Mutating a nanobody against a stress-response A/B barrel protein

The target was a stress-response A/B barrel domain-containing protein, and the binder was a nanobody of 119 residues.

Target sequence: MMIARWSIEAKFGHKPEVVAEMQRWLREIGSQVGWTPERVRLLNGSIGARESTIQSEVEIADLAELDAVWRKLGSLDAHAAWSRALEPHVVSGTQRWDIFRVIG

Starting nanobody sequence: QVKLQESGGGLVQPGESLTLSCAVSVRLEDLILNGWYRQAPGKQREMVASIILRVIITYLDSVKGRFTVSRDNTKNTVKLQMNSLKPEDTAIYYCNALEQRFFFFYQYWGQGTQVTVSS

Predicted structure:
Amino acid sequence: MMIARWSIEAKFGHKPEVVAEMQRWLREIGSQVGWTPERVRLLNGSIGARESTIQSEVEIADLAELDAVWRKLGSLDAHAAWSRALEPHVVSGTQRWDIFRVIG
Amino acid sequence: QVKLQESGGGLVQPGESLTLSCAVSVRLEDLILNGWYRQAPGKQREMVASIILRVIITYLDSVKGRFTVSRDNTKNTVKLQMNSLKPEDTAIYYCNALEQRFFFFYQYWGQGTQVTVSS
Repeated sequence: MMIARWSIEAKFGHKPEVVAEMQRWLREIGSQVGWTPERVRLLNGSIGARESTIQSEVEIADLAELDAVWRKLGSLDAHAAWSRALEPHVVSGTQRWDIFRVIG
Repeated sequence: QVKLQESGGGLVQPGESLTLSCAVSVRLEDLILNGWYRQAPGKQREMVASIILRVIITYLDSVKGRFTVSRDNTKNTVKLQMNSLKPEDTAIYYCNALEQRFFFFYQYWGQGTQVTVSS
């Protein structure tokens, strides 16, 4: 078992738009790759983490699942459109993926 | 825009070998995924081998031990060595790449090269 976590920083004043776009992604795009709202946790920074930080995390079986999801997203016009819709609301260069192994 | 160009396909007899090559128009380091897919008549396209940067993630079970994927960063090429070919390996073979820029995923396909193994 592994955790795939995606992180981004919302621009000042744009957090509602980022959250809305992330929720829309889960409903419309995540379902196409098996990353549905039931599987994905959305997080916003509170204490220690910045209030501008938005994260999604999902438990994945292995790196093969991640490969398959990334390749599928690359083939979906809806994901590309979503990416363009999100871009004005986030701080450039702050996106990252972190992959963790789950330990006991 | 990433351009992929396959070469090396052809007609061979069972047990023979072929090497497929994919010329890539950008540095291989700029791609998060590389791979080879194939599509036999009447079947869906299936992954044959996939690489995250330098880490080989998987081979299709039916080609393990017979096929080897490799990268040549200096020539910007991805190769597929296919040994012990079987009629079941007959398909159009496609080079594939995934580029990530920020949170965008851009997938690219070559035009394909035909591999035919006589029955």

The site lay along a helical stretch of the target from Leu63 to Glu87, together with neighboring strand and loop residues such as Trp6, Gln95 and Trp97. It mixed hydrophobic side chains, including Trp70 and Leu86, with charged ones, including Asp67 and Arg71. The nanobody met it mainly through its three binding loops, CDR1, CDR2 and CDR3. Residues are numbered sequentially along each chain, without an antibody numbering scheme.

Every structure and outcome here came from computational prediction, and none was measured in an assay. Each round mutated the best design so far, called the reference, and was compared with it. Mutated residues always belong to the nanobody, and the partners they touch belong to the target.

Round 1. Leu33 was changed to Tyr and Asn34 to Asp, both in CDR1. Leu33 had rested against Asp67, Trp70 and Arg71, while Asn34 had no steady partner. The pair was predicted to destabilize the complex and was dropped. The model could not place this variant reliably, so crowding by the large tyrosine ring was only a possible explanation.

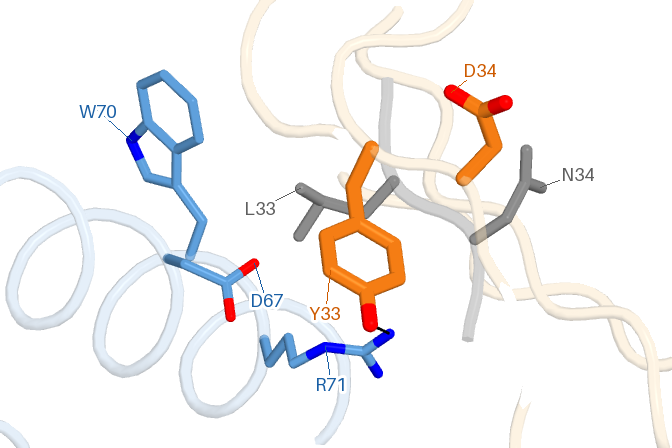
Leu33 to Tyr and Asn34 to Asp near the target's Asp67, Trp70 and Arg71, with old side chains in gray, new ones in orange and target residues in blue. Only one of the repeated predictions is pictured each time, with dashes for its possible hydrogen bonds; the description keeps to bonds found in a majority of the models.

Round 2. Leu33 became Ile, and Phe103 in CDR3 became Tyr. Phe103 had filled a largely hydrophobic pocket lined by Trp6, Ile8, Ser83, Leu86, Glu87, Val90 and Gln95, with backbone hydrogen bonds to His79 and Ser83. These conservative changes came out behind in the prediction, with no dependable binding geometry. Burying a hydroxyl can be costly, but the change at 33 could also have been responsible.

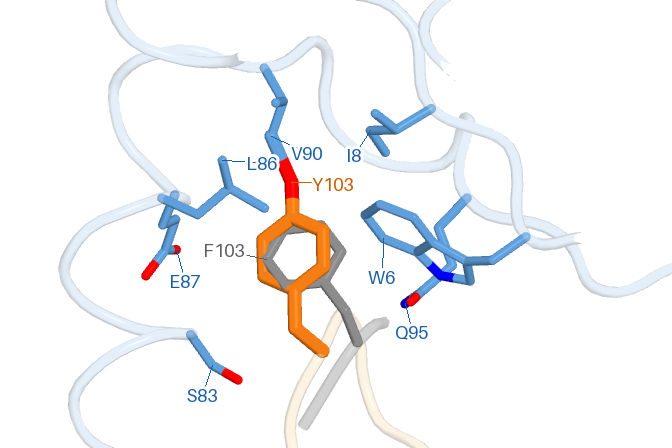
Phe103 to Tyr among the target's Trp6, Ile8, Ser83, Leu86, Glu87, Val90 and Gln95.

Round 3. Leu33, beside Asp67 and Arg71, was replaced by Thr, and Gln100 in CDR3 by Tyr. Gln100 had only grazed Gln95 and Trp97. The combination was predicted to be harmless but no better, so the reference stayed. Thr33 hydrogen-bonded to Asp67 and Arg71, while Tyr100 bonded to Trp6 and lay against Gln95 and Trp97. These gains may have been offset by hydrogen bonds lost from the nanobody's Ser50 and the backbone at 102 and 103.

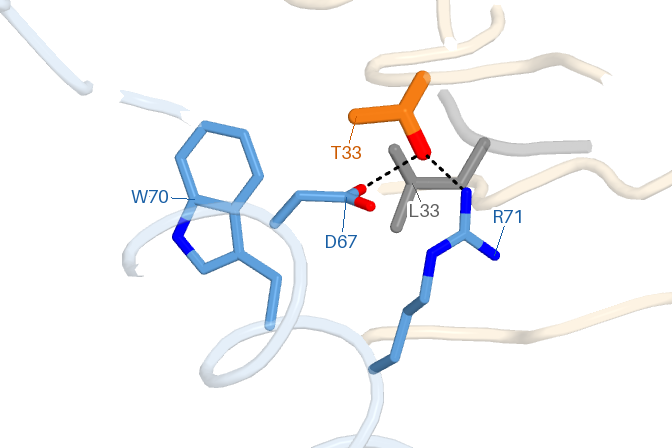
Leu33 to Thr beside the target's Asp67, Trp70 and Arg71.

Round 4. Leu33 went to Ala, Gln100 to Ser and Phe103 to Gly. The old side chains had, respectively, touched the Trp70 helix, brushed Trp97 and occupied the pocket by Leu86. The variant probably fell behind in the prediction and was set aside. Its placement was uncertain, but all three replacements were smaller, and glycine would have left the pocket empty.

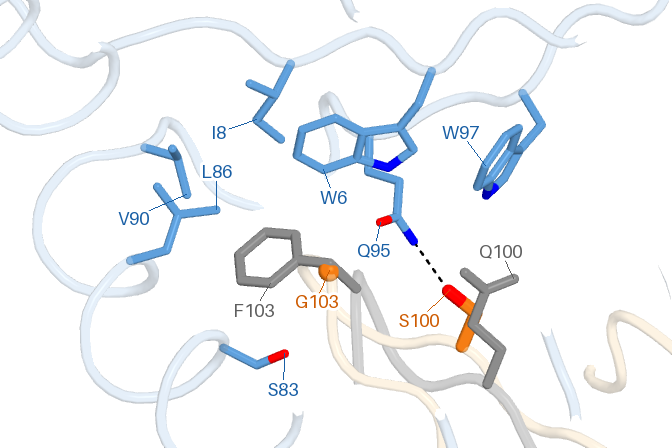
Phe103 to Gly and Gln100 to Ser, with the target's Trp6, Ile8, Ser83, Leu86, Val90, Gln95 and Trp97.

Round 5. Leu33 to Gln was combined with Phe104 to Asn and Phe105 to Met. In CDR3, Phe104 had leaned on Ser83 and Arg84, and Phe105 on Trp70, Leu73 and His79. The set was expected to reduce affinity and was discarded. No trustworthy arrangement emerged, though giving up two rings and a leucine plausibly removed too much hydrophobic contact.

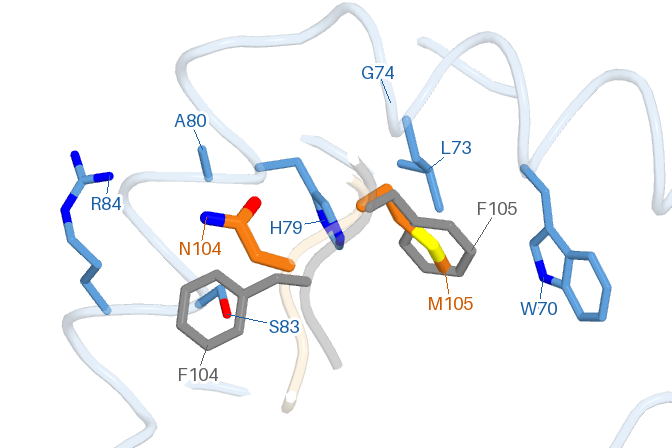
Phe105 to Met and Phe104 to Asn along the target's Trp70, Leu73, His79, Ser83 and Arg84.

Round 6. Ile52 in CDR2, which had no consistent contact, was mutated to Phe, and Phe104, against Ser83 and Arg84, to Gln. This pair was expected to enhance affinity and became the reference. Phe52 reached Leu63, Leu66, Asp67 and Trp70, while Gln104 settled by Ala80, and the nanobody's Gln100 gained a hydrogen bond to Gln95. The larger ring at 52 likely covered hydrophobic surface that isoleucine had missed, although neither mutation was tested alone.

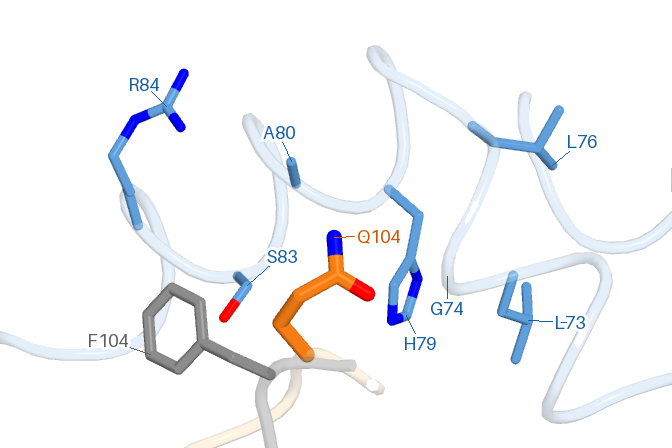
Phe104 to Gln near the target's His79, Ala80, Ser83 and Arg84.

Round 7. Phe103 was changed to Ile and Gln104 to Lys. The former had filled the pocket, now also touching Trp82, and the latter had sat against Ala80. The mutations were predicted to be harmful and were not kept. Ile103 retained Trp6, Ser83, Leu86 and Gln95 but lost the rest of the pocket and the backbone bond to Ser83. Lys104 put a positive charge close to Arg84, so repulsion may have added to a poorer fit.

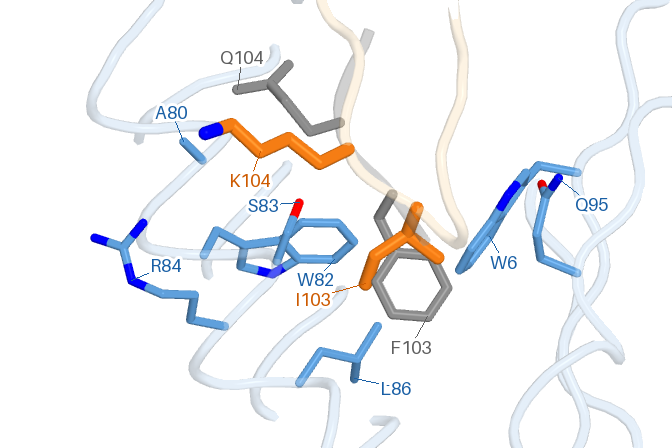
Phe103 to Ile and Gln104 to Lys, with the target's Trp6, Ala80, Ser83, Arg84 and Leu86.

Round 8. CDR3 received Leu98 to Ala, Phe102 to Trp and Gln107 to Leu. Leu98 had touched Trp70 and Arg71, Phe102 had touched Glu87 and bonded to Gln95 through its backbone, and Gln107 had hydrogen-bonded to Arg71. The prediction put this variant far behind, without a reliable placement. Alanine offers little packing and a leucine side chain cannot hydrogen-bond, so support around Arg71 may have been stripped away.

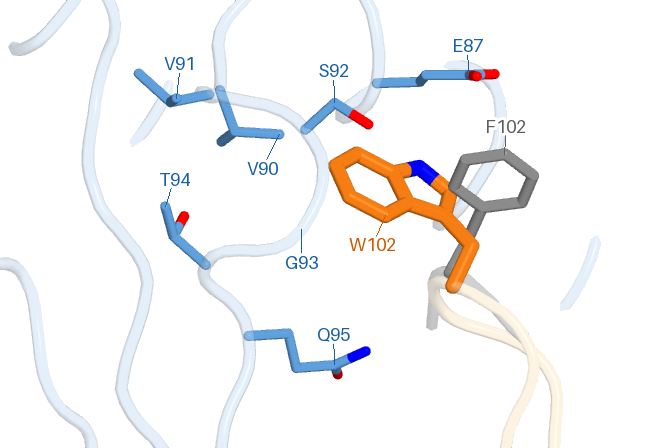
Phe102 to Trp beside the target's Glu87 and its stretch from Val90 to Gln95.

Round 9. Ile32 in CDR1 became Ala, Phe102 became Asn and Phe103 became Gly. They had contacted Trp70, Glu87 and the pocket, respectively. Together they were predicted to destabilize the complex severely, and the reference was retained. The binding geometry was again unresolved. As in round 4, emptying the pocket was a plausible cause, but other side chains shrank too.

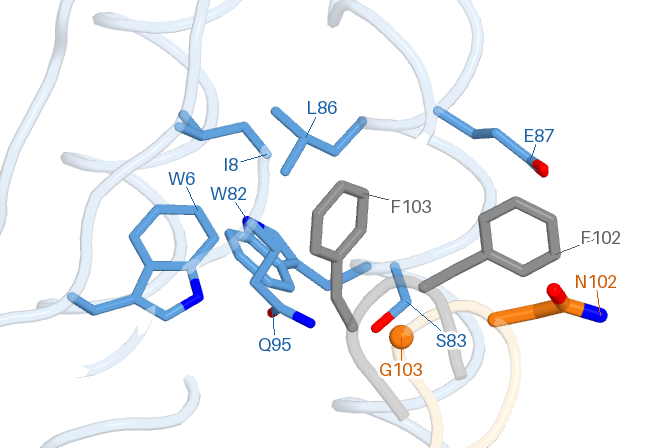
Phe103 to Gly and Phe102 to Asn near the target's Trp6, Trp82, Leu86, Glu87 and Gln95.

Round 10. Ile32 was replaced by Phe and Phe105 by Leu. Both had lain against Trp70, and Phe105 also against Leu73. A large reduction in affinity was expected, so neither was kept. With no credible model of the complex, one could only infer that shape mattered around Trp70, since both replacements were still hydrophobic.

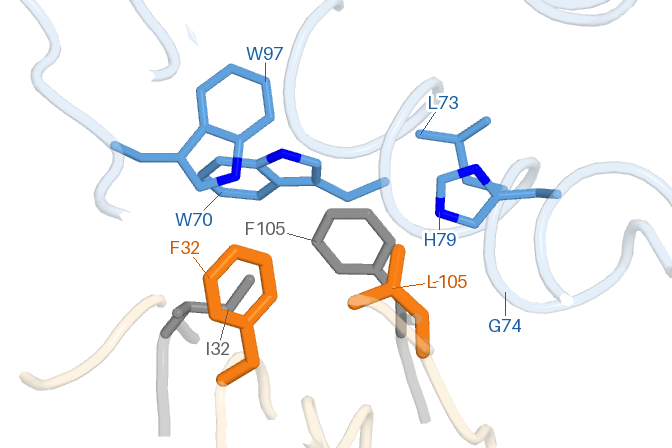
Phe105 to Leu and Ile32 to Phe around the target's Trp70, Leu73, Gly74, His79 and Trp97.

Round 11. Ile32, on Trp70, was mutated to Leu, and Leu33, by now touching only Asp67, to Thr. The pair was predicted to stabilize the complex and was carried forward. Leu32 kept the Trp70 contact, and Thr33 hydrogen-bonded to Arg71. A small hydroxyl-bearing residue seemed suited to this charged spot, though Thr33 had brought no net gain alongside Tyr100 in round 3.

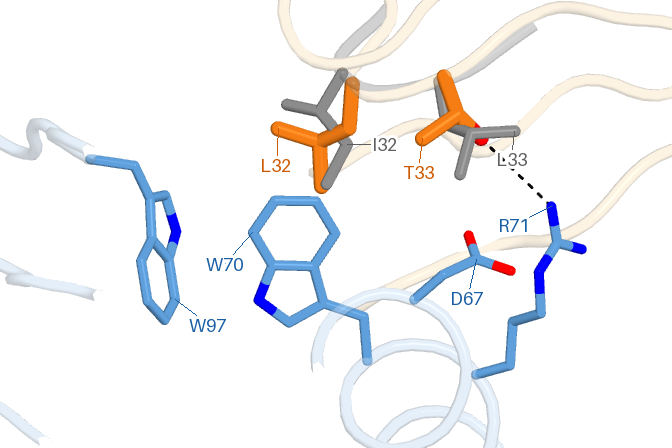
Leu33 to Thr and Ile32 to Leu beside the target's Asp67, Trp70, Arg71 and Trp97.

Round 12. Leu32, against Trp70, went to Met, and the pocket residue Phe103 went to Ser. This variant came out behind in the prediction and was dropped. Met32 still touched Trp70. Ser103 hydrogen-bonded to Ser83 and touched Trp82, but no longer reached Trp6, Ile8, Leu86 or Val90. The polar bond probably could not repay the lost hydrophobic burial.

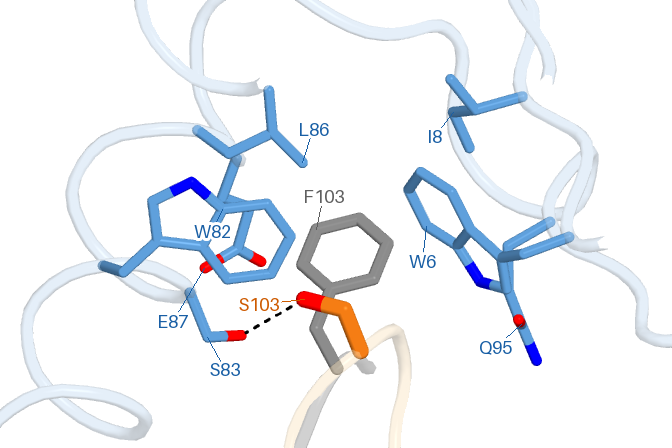
Phe103 to Ser among the target's Trp6, Ile8, Trp82, Ser83, Leu86, Glu87 and Gln95.

Round 13. Thr58, Phe102 and Phe103 each became Leu. Thr58 in CDR2 had lacked a steady partner, Phe102 had a backbone bond to Gln95, and Phe103 had filled the pocket. The set was predicted to be helpful and became the reference. Leu58 reached Leu63 and Leu102 touched Glu87. Leu103 covered less of the pocket but held Trp6, Ser83 and Leu86, with backbone bonds to His79 and Ser83. The pocket evidently did not require a ring, and the gain may have come partly from Leu58.

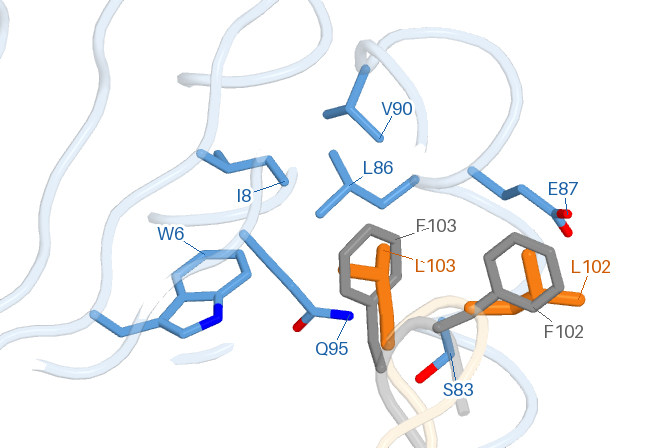
Phe103 to Leu and Phe102 to Leu, with the target's Trp6, Ser83, Leu86, Glu87 and Gln95.

Round 14. In CDR2, Leu53 was changed to Asn and Ile56 to Asp. Leu53 had touched Trp70, Trp97 and Ile99, and Ile56 had touched Leu63. These mutations were expected to enhance affinity and were adopted. Asn53 made no lasting contact, whereas Asp56 stayed against Leu63 and formed a salt bridge with Arg101. That charge pairing plausibly outweighed the packing given up at 53.

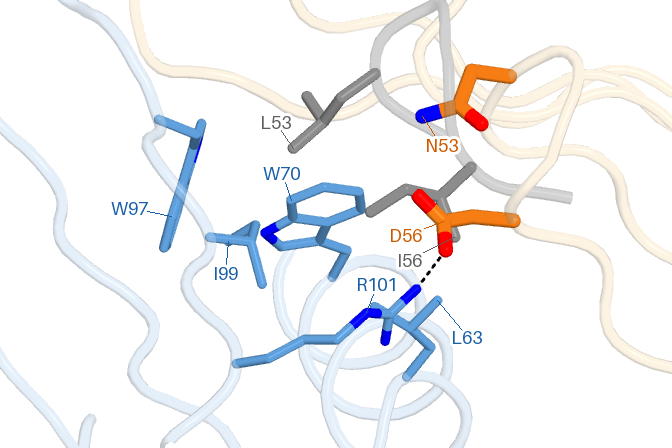
Ile56 to Asp and Leu53 to Asn near the target's Leu63, Trp70, Trp97, Ile99 and Arg101.

Round 15. Thr33 became Ala, Phe52 became Leu and Ile57 became Thr. Thr33 had bonded to Arg71, Phe52 had covered Leu63, Asp67 and Trp70, and Ile57 no longer had a regular partner. The changes were predicted to be harmful, and the reference stood. Ala33 only skimmed Asp67 and Arg71, Leu52 no longer reached Trp70, and Thr57 made no steady contact. The missing hydroxyl and ring were the likeliest causes.

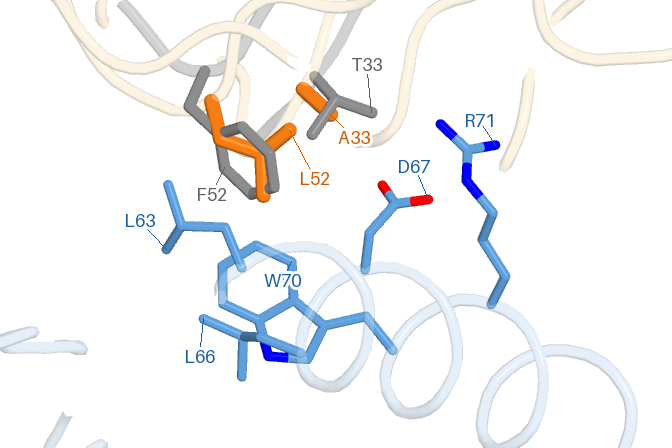
Phe52 to Leu and Thr33 to Ala along the target's Leu63, Leu66, Asp67, Trp70 and Arg71.

Round 16. Asn34 to Val and Ile57 to Thr accompanied Gln100 to Tyr. Only Gln100 had held steady contacts, hydrogen-bonding to Gln95 and Trp97. The variant came out ahead in the prediction and became the reference. Tyr100 bonded to Trp6 and lay against Trp6, Gln95 and Trp97, while Val34 and Thr57 stayed clear of the target. Leu103 lost its Trp6 contact, and backbone bonds to Gln95 and His79 disappeared. Tyrosine likely suited the tryptophans, but round 3 suggested that any benefit depended on the surrounding sequence.

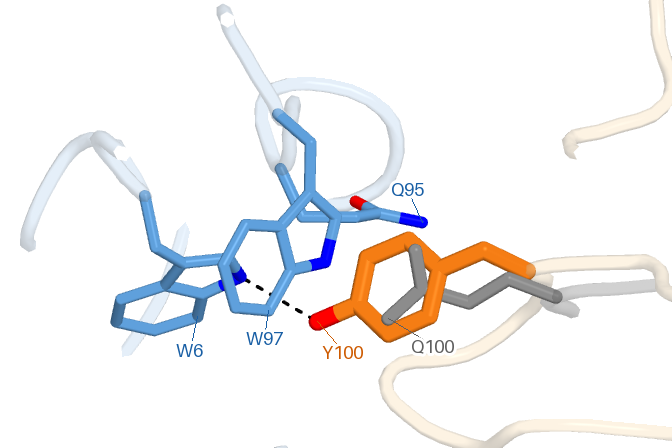
Gln100 to Tyr beside the target's Trp6, Gln95 and Trp97.

Round 17. Ser50 in CDR2, in faint contact with Asp67, was mutated to Asn, and Leu98, against Trp70 and Arg71, to Lys. The pair was predicted to destabilize the complex greatly and was rejected. Asn50 hydrogen-bonded to Asp67 and Lys98 formed a salt bridge with it. However, the packing at 98 vanished, as did the bonds from the nanobody's Thr33 and Tyr37 to Arg71. The lysine's charge may have displaced that arginine, costing more than the new bonds supplied.

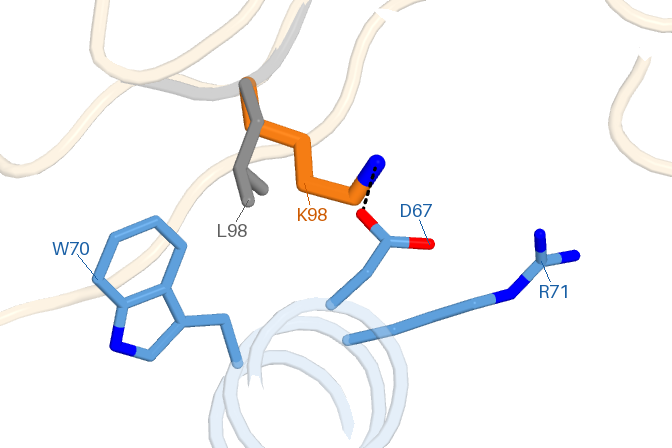
Leu98 to Lys near the target's Asp67, Trp70 and Arg71.

The best design overall was that of round 16, which carried the mutations from rounds 6, 11, 13, 14 and 16. It came out far ahead of the start in the prediction, with a confidently modelled interface.

Final nanobody sequence: QVKLQESGGGLVQPGESLTLSCAVSVRLEDLLTVGWYRQAPGKQREMVASIFNRVDTLYLDSVKGRFTVSRDNTKNTVKLQMNSLKPEDTAIYYCNALEYRLLQFYQYWGQGTQVTVSS

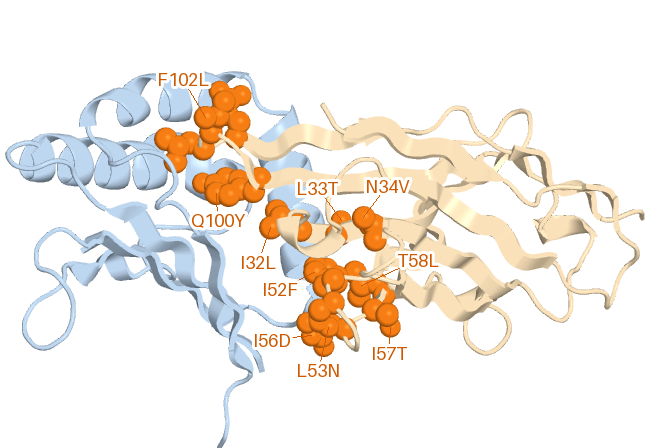
The whole final complex, with the target in pale blue, the nanobody in pale orange and side chains that differ from the start as orange spheres.

Because mutations always came in groups, the preferences at single positions were inferences. The predictions favored surrounding the target's Trp70 with well-fitted hydrophobic side chains: Leu32, Phe52, Leu98 and Phe105. For Arg71 they favored neutral hydrogen-bonding partners, supplied by Thr33, Tyr37, Asn96 and Gln107. In CDR2, they favored Leu58 against the target's Leu63 and an acidic residue at 56 facing Arg101. In CDR3, they favored Tyr100 against Trp6 and Trp97, Leu or Phe at 103 beside Leu86, and neutral Gln104 by Ala80.

The predictions went against variants with Gly, Ser, Ile or Tyr at 103, smaller side chains at 98 or 105, or a bulky ring at 32 or 33. They also disfavored lysine near the target's Arg71 or Arg84, even where it gained a salt bridge.